Mutating a minibinder against a Psychromonas Sel1 repeat protein

The target was a Sel1 domain and tetratricopeptide repeat-containing protein from Psychromonas.

Target sequence: MNKPIFFVLLCLCISFAESGEQVKIDTLSAEYGDAASQHNLGVMYMMGNGIPQSYPLALKWFSKAAKQGLASAQVNLGSMYKESLGVTQNNAEAFIWYQKAALQGHAAGQNNLALMYMLGLGVTPNPIEASRWWLKAAQQGHVSAQLSLGTLYELGLGVPKNSDEAIKWWRKAAMQGDSSAKKQLSSVGGVTK

Starting minibinder: MKKKKSKKFKKLIKEIEKEIKEKGKISDPKEIVLKLIEAFREVAKGDSSKEPEEFAKFVKKNKDKFSKEVRRAIRAFLSIFNVDL

Co-folded model of the target and the binder:
């Protein structure tokens, strides 16, 4: 004989306590060393969602999760260094953390690393490396990377100039609603013009 | 208190104005993007400067001095800073 009442009561208890209890659960799990909970707590402090906003505490929890190798936390930590959120601005640190996330295949990490290479932030400027990392992020559907890669092909920066390739990547970004990609496509005509 | 523009931003504007005076128009999109990369490295290093927005205004005011291809390249570059041309 099945005991479906137990499952129903468990689901109701979880649902009923979610908002207040989720903050407590994430805090306890984060203190216990759970990287996903540390990242979630860092996001809560970053946004002031369910707890008062604090960049220093967001930095603390993102640092703990990033050191455990969580790629999303490595991206967020790199962004805090780049934007001087709770820490003195440091592009060399941002580059290192974005690189760690990018090497794990994290699309936002790859996009941010490509930008660091393009602009020479924490690294010597290198459009070839920028194009390689934007390609990886663009292949994962990262919209900003698709836009940027298309622009690199149109201008021949880090890759040989190729307007057909530029249009291909801009179409992918435009299909995801990117207004800049739509404007670029309008400007070039997009077909046998 | 007025925000001061960087020496690199002032140099960029001077170079653009000189080229407009000498050639009438800015027509090489790759050349202008390379100048923008150099001029805005300090802004991209976490500087909260409004220089990308100021440049967008400059381009809008001087639209006829920038070829369509150059304006397209500037628009793509400025999107890195979330600035709309």
């Amino acid at each position: 004989m099945n005991k479906p009442i137990f499952f129903v009561l468990l689901c109701l208890c979880i649902s009923f306590a979610e908002s207040g209890e989720q903050v407590k659960i994430d805090t306890l799990s984060a203190e216990y060393g759970d990287a996903a909970s540390q990242h979630n707590l860092g996001v809560m402090y970053m946004m002031g969602n369910g707890i008062p906003q604090s960049y220093p505490l967001a930095l603390k929890w993102f640092s703990k999760a990033a050191k455990q190798g969580l790629a999303s936390a490595q991206v967020n930590l790199g962004s805090m260094y780049k934007e001087s959120l709770g820490v003195t601005q440091n592009n060399a640190e941002a580059f290192i953390w974005y690189q760690k996330a990018a090497l794990q295949g994290h699309a936002a990490g790859q996009n941010n690393l490509a930008l660091m290479y393009m602009l020479g932030l924490g690294v010597t400027p290198n459009p070839i490396e920028a194009s390689r990392w934007w390609l990886k992020a663009a292949q994962q559907g990262h919209v900003s990377a698709q836009l940027s890669l298309g622009t690199l092909y149109e201008l021949g920066l880090g890759v040989p100039k190729n307007s057909d390739e530029a249009i291909k990547w801009w179409r992918k970004a435009a299909m995801q609603g990117d207004s800049s990609a739509k404007k670029q496509l309008s400007s070039v005509g997009g077909v046998t013009k | 208190m007025k925000k001061k523009k960087s020496k690199k931003f002032k140099k960029l504007i001077k170079e653009i104005e000189k080229e407009i005076k000498e050639k009438g128009k800015i027509s090489d999109p790759k050349e202008i993007v390379l100048k923008l990369i150099e001029a805005f490295r300090e802004v991209a290093k976490g500087d909260s400067s409004k220089e990308p927005e100021e440049f967008a205004k400059f381009v809008k005011k001087n639209k006829d001095k920038f070829s369509k291809e150059v304006r397209r390249a500037i628009r793509a570059f400025l999107s890195i800073f979330n600035v709309d041309l």

Nothing was measured in a lab: every structure and outcome here is a computed prediction.

The first candidate was K30F+A73G. Binder K30 hydrogen-bonded to the backbone of target G156 and lay against L157, while A73 grazed target L155. With both in place, the binder was predicted to bind far worse. No reliable pose emerged, so the cause is a guess, but phenylalanine cannot donate that hydrogen bond and glycine tends to loosen a helix.

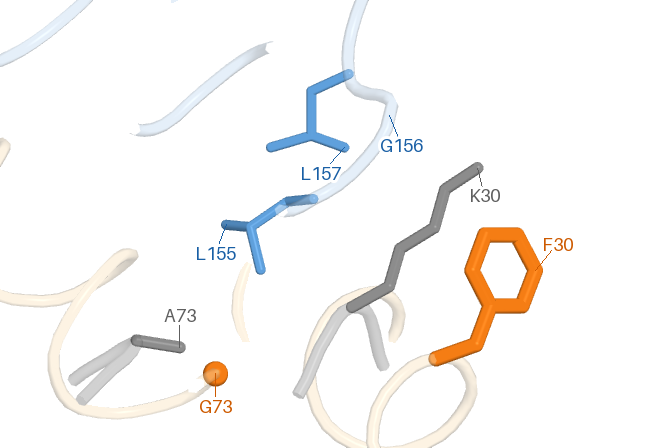
K30F+A73G near target L155, G156 and L157, with old side chains gray, new ones orange and target residues blue. In every panel, a dashed line is a polar contact in that particular model; the text follows the consensus of the predictions, so the two can differ.

K30R+R75E+F81Y changed the same lysine, along with R75, which rested on target K183, and F81, which brushed target L119. Predicted binding was much lower, and the binder's placement was uncertain. A charge reversal beside a lysine might look attractive, but it did not rescue this combination.

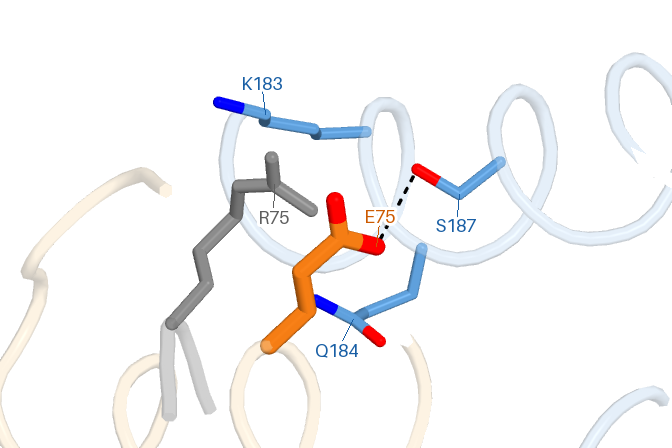
R75E with target K183, Q184 and S187.

Next came R72E+R75Q. Besides R75, this replaced R72, which formed a salt bridge with target E154, hydrogen-bonded with Q184 and S187, and packed against S187 and V188. The predicted effect was far weaker binding, with no dependable pose. Glutamate at 72 may have turned attraction to target E154 into repulsion.

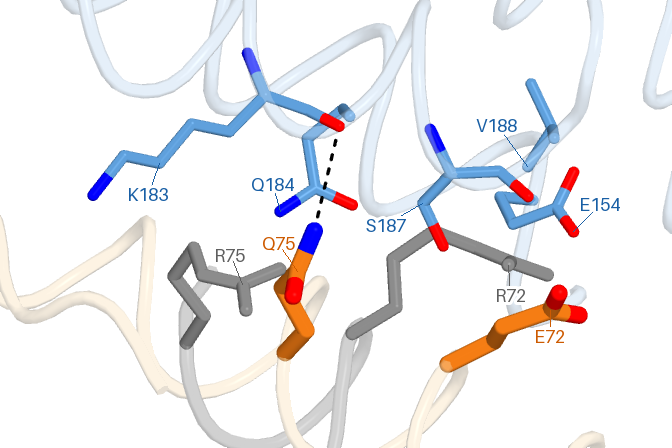
R72E+R75Q with target E154, K183, Q184, S187 and V188.

In A76H+S79V, the alanine had sat against target T151, and the serine had lightly touched target L147 and S180. The pair left the binder far less potent in the prediction than the running best, still the starting design. No pose could be trusted. Histidine may have been too bulky, and valine suits helices poorly.

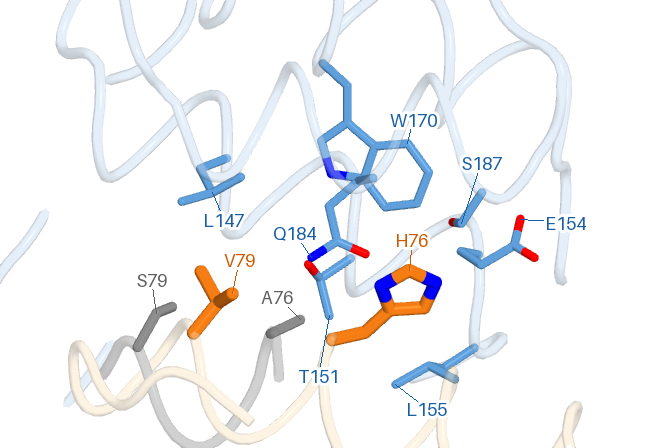
A76H+S79V with target residues including L147, T151 and Q184.

P29W+K45L+R72S removed R72 again, plus a proline lying on target L155 and a lysine that leaned on target L121 and bonded through its backbone to Q89. This binder was modelled as binding far worse and found no clear position. Serine probably could not replace the arginine's reach, though the other mutations may have mattered too.

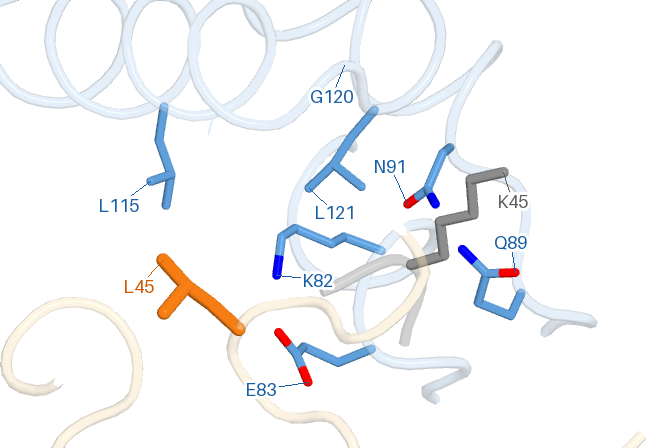
K45L laid onto the earlier design's pose, near target Q89, N91 and L121.

R41Y+R72L+A76I paired new substitutions at 72 and 76 with one at R41, which hydrogen-bonded to the backbone of target L119 and G120. Computed binding fell steeply, and the complex was too uncertain to read. Hydrophobic bulk evidently did not make up for what the original residues offered.

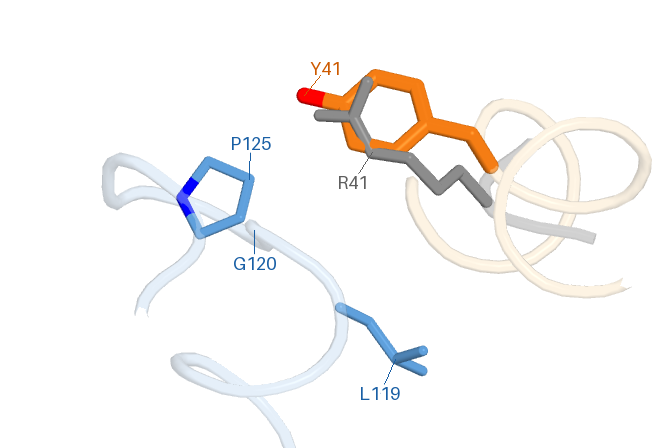
R41Y with target L119, G120 and P125.

R41L+A44K+G46A altered R41, the A44 that nestled against target L119 and L121, and a loop glycine just touching target K82 and Q89. Binding was expected to get much weaker. There was no credible pose, but a long lysine seems an awkward fit where alanine met leucines.

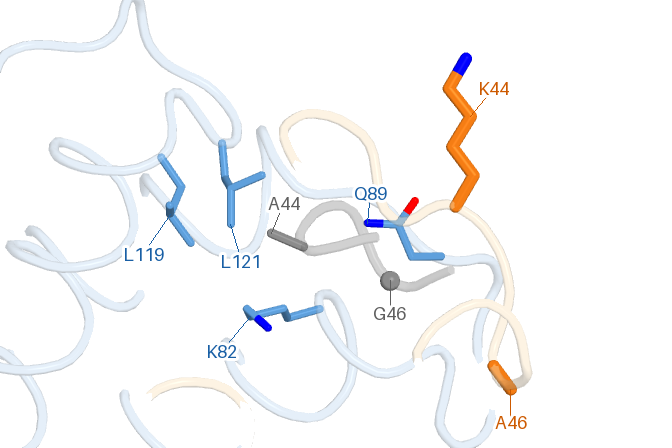
A44K+G46A laid onto the earlier design's pose, with target K82, Q89, L119 and L121.

V33I+A44L enlarged that alanine and a valine resting on target L155. The result was a far less potent binder by prediction, again without a settled pose. Since leucine and lysine at 44 both appeared in heavy losses, size may matter more than charge there, although neither was tested alone.

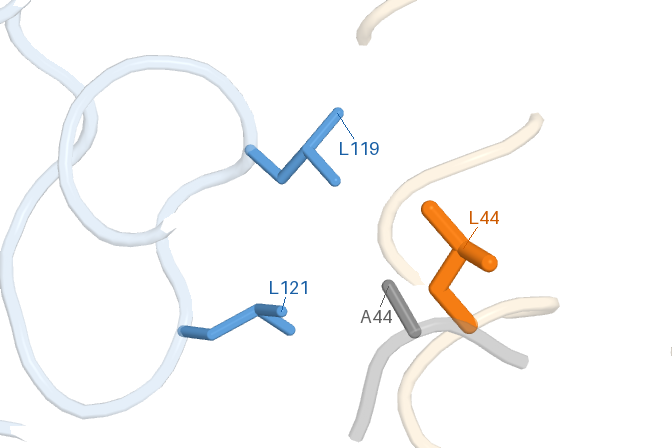
A44L with target L119 and L121.

R72M+R75H+A76T returned to the binder's fourth helix, where the old residues met target E154, K183 and T151, among others. The binder was predicted to bind far worse and could not be placed with confidence. Every replacement of R72 had accompanied a large drop, suggesting that the starting pose relied on its polar contacts.

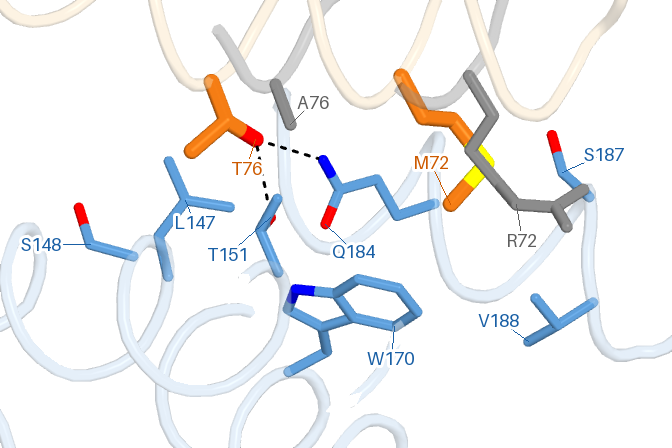
R72M+A76T with target residues including T151, Q184, S187 and V188.

F40M+A56L changed residues in the binder's second and third helices, neither in steady contact with the target. Predicted binding was higher, and this became the running best. M40 only skimmed target L119 and L56 stayed clear, but the pose shifted. Binder F77 now packed against target L155, and I80 traded target L115 for W134 and S148, while R75 and A76 loosened their contacts. Altered packing within the binder may have reseated its helices.

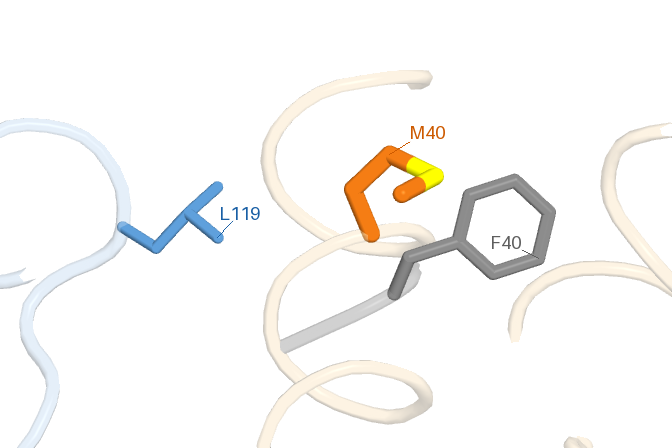
F40M with target L119.

On that new background came V43L+R75D+I80M. V43 had no lasting target contact, R75 grazed target Q184, and I80 lay against target W134, S148 and T151. The predicted effect was weaker binding. M80 kept the same partners and A44 gained a backbone hydrogen bond to target Q89, but F77 lost its packing on target L155. That loss, or aspartate's poor fit in helices, may explain the decline.

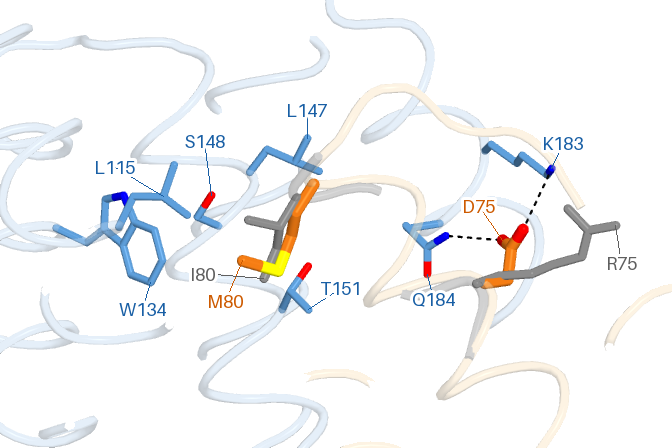
I80M+R75D with target residues including W134, S148, T151 and Q184.

In K45L+E53Q+A76Q, K45 had brushed target Q89, N91 and L121, A76 had brushed target T151 and Q184, and E53 had no steady partner. The modelled binder was less potent than the running best. Yet L45 settled onto target L121, Q76 onto Q184, and other binder residues reached target I5, F6 and L157. These added contacts do not explain the drop.

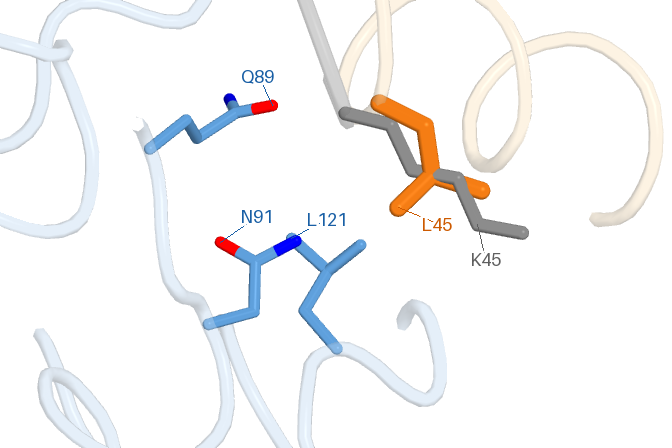
K45L with target Q89, N91 and L121.

P52Y+I80M replaced a proline with no regular target contact and, again, the isoleucine against target W134, S148 and T151. The binder was predicted to bind worse. M80 retained those neighbors, Y52 found none, and R75 gained a hydrogen bond to target S187. The interface showed no obvious cause, though losing proline might have unsettled the third helix.

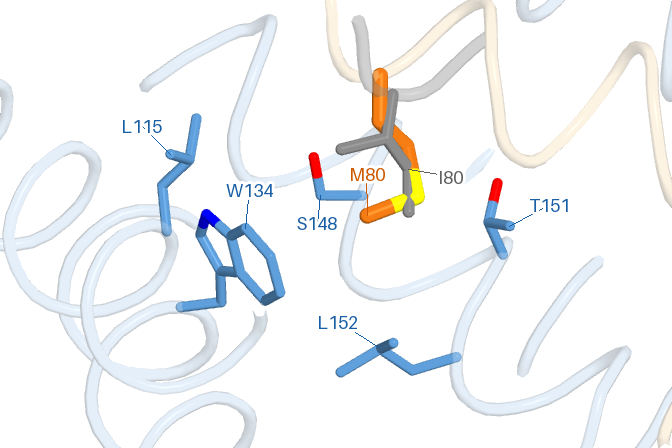
I80M with target L115, W134, S148, T151 and L152.

F77V+S79K swapped the phenylalanine on target L155 and a serine loosely touching target L147, T151, S180 and Q184. Computed binding was far lower. The pose moved, V77 hardly reached target L155, and binder D84 lost its salt bridge to target K183. New contacts, including K79 against target L147 and S180, did not compensate. Valine was probably too short to stand in for the ring.

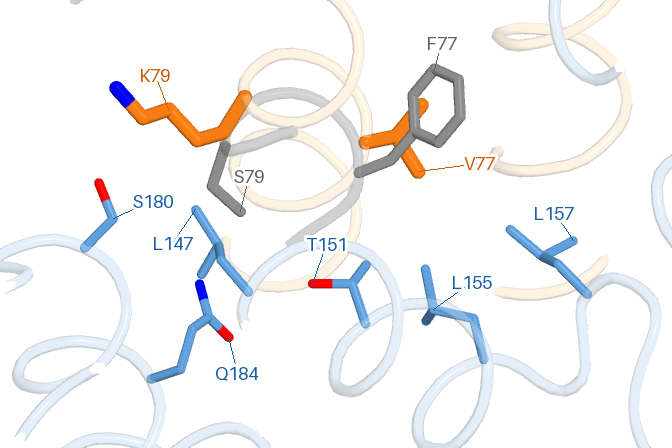
S79K+F77V with target residues including L147, L155 and S180.

A76P+I80M combined that same substitution at 80 with one at the alanine skimming target T151 and Q184. Binding was expected to become much weaker. P76 pressed against both, and R72 gained a backbone hydrogen bond to target Q184, but M80 kept only target W134. Proline breaks a helix's hydrogen bonding and may have distorted this one.

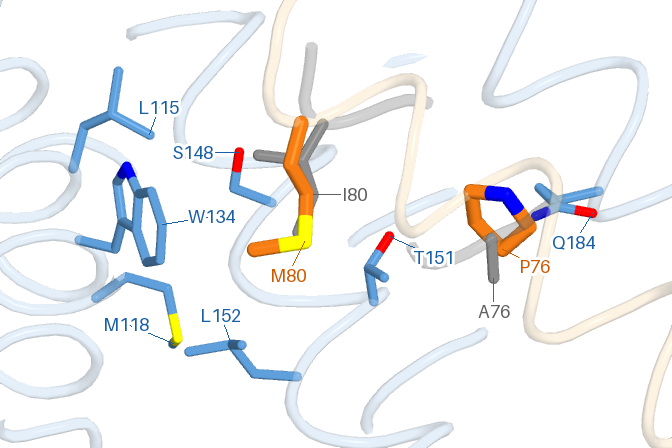
I80M+A76P with target residues including W134, T151 and Q184.

R41M+D84S took away an arginine that now packed against target L119, and the aspartate paired with target K183. Predicted potency stayed about equal, so the running best was kept. M41 lay on target L119 and P125, while S84 made no steady contact. The salt bridge seemed dispensable, unless methionine's extra packing offset its loss.

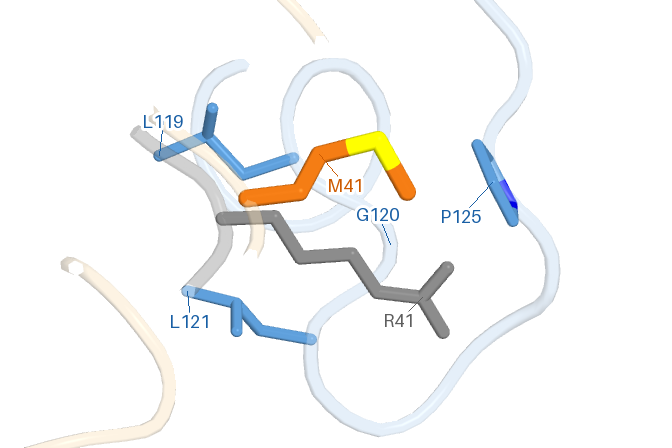
R41M with target L119, G120, L121 and P125.

V33I+F77Y+I80M changed both V33 and F77, which rested on target L155, and the isoleucine against target W134, S148 and T151. The binder was predicted to bind better and became the running best. In a shifted pose, Y77 spanned target L155 and L157, M80 extended its packing to target M118 and L152, and I33 eased away from target L155. Binder M40 met target F6, A44 packed on L119, and R41 hydrogen-bonded to the backbone of target M118. Broader hydrophobic packing probably helped, but no single mutation can take the credit: V33I and I80M had both appeared in losing combinations.

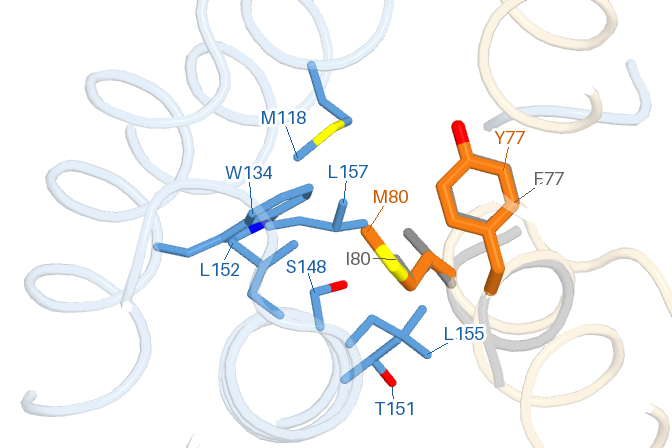
I80M+F77Y with target M118, W134, S148, T151, L152, L155 and L157.

K45Q+A73S+N82H altered lightly engaged residues: K45 near target Q89, N91, G120 and L121, A73 near target L155, and N82 near target I5 and F7. Predicted binding held about steady, and the mutations were not kept. Q45 hydrogen-bonded with target N91 and G120, and G46 with Q89, but M40 lost target F6, while S73 and H82 made only glancing contacts. Exposed hydrogen bonds compete with water, which may be why these brought no net gain.

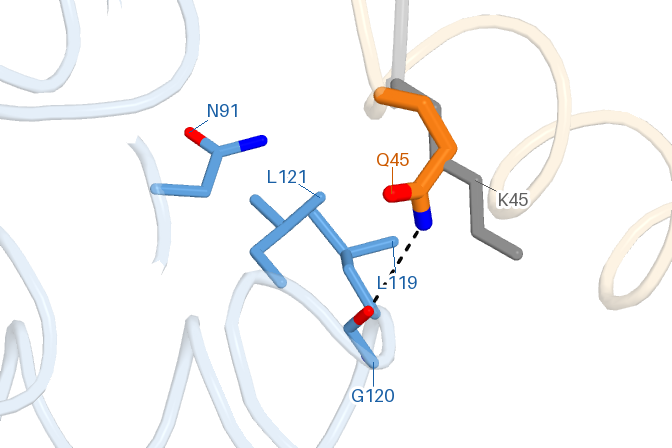
K45Q with target N91, L119, G120 and L121.

The best design overall carried V33I+F40M+A56L+F77Y+I80M. It was predicted to bind far better than the start, with a confidently modelled interface.

Final sequence: MKKKKSKKFKKLIKEIEKEIKEKGKISDPKEIILKLIEAMREVAKGDSSKEPEEFLKFVKKNKDKFSKEVRRAIRAYLSMFNVDL

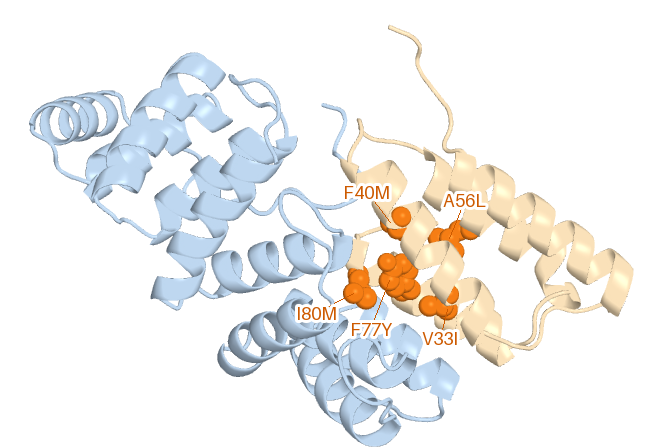
The whole final complex, with the target pale blue, the binder pale orange and side chains that differ from the start as orange spheres.

For this target, the predictions favor a largely hydrophobic face built from the binder's second and fourth helices. On the fourth, they favor an aromatic at 77 over target L155 and L157, a flexible nonpolar chain at 80 among target M118, W134, S148, T151 and L152, and F81 against target F6, L115, M118 and L119. Methionine at 80 paid off only alongside I33 and Y77. R72, ending up on target S187 and V188, is best retained, as is a small residue at 76 beside target Q184.

On the second helix, the favored arrangement has I37 on target L157, and M40, V43 and a small A44 around target F6, with A44 also meeting L119 and L121. Nearby, binder P52 rests on target I5. Position 41 appears to suit a long, flexible chain along target L119 and P125, either arginine or methionine.

The predictions argue against bulk at 44, larger residues or proline at 76, a small side chain at 77, and counting on extra polar contacts at the rim. Because every mutation was tried in company, these preferences remain inferences from combinations.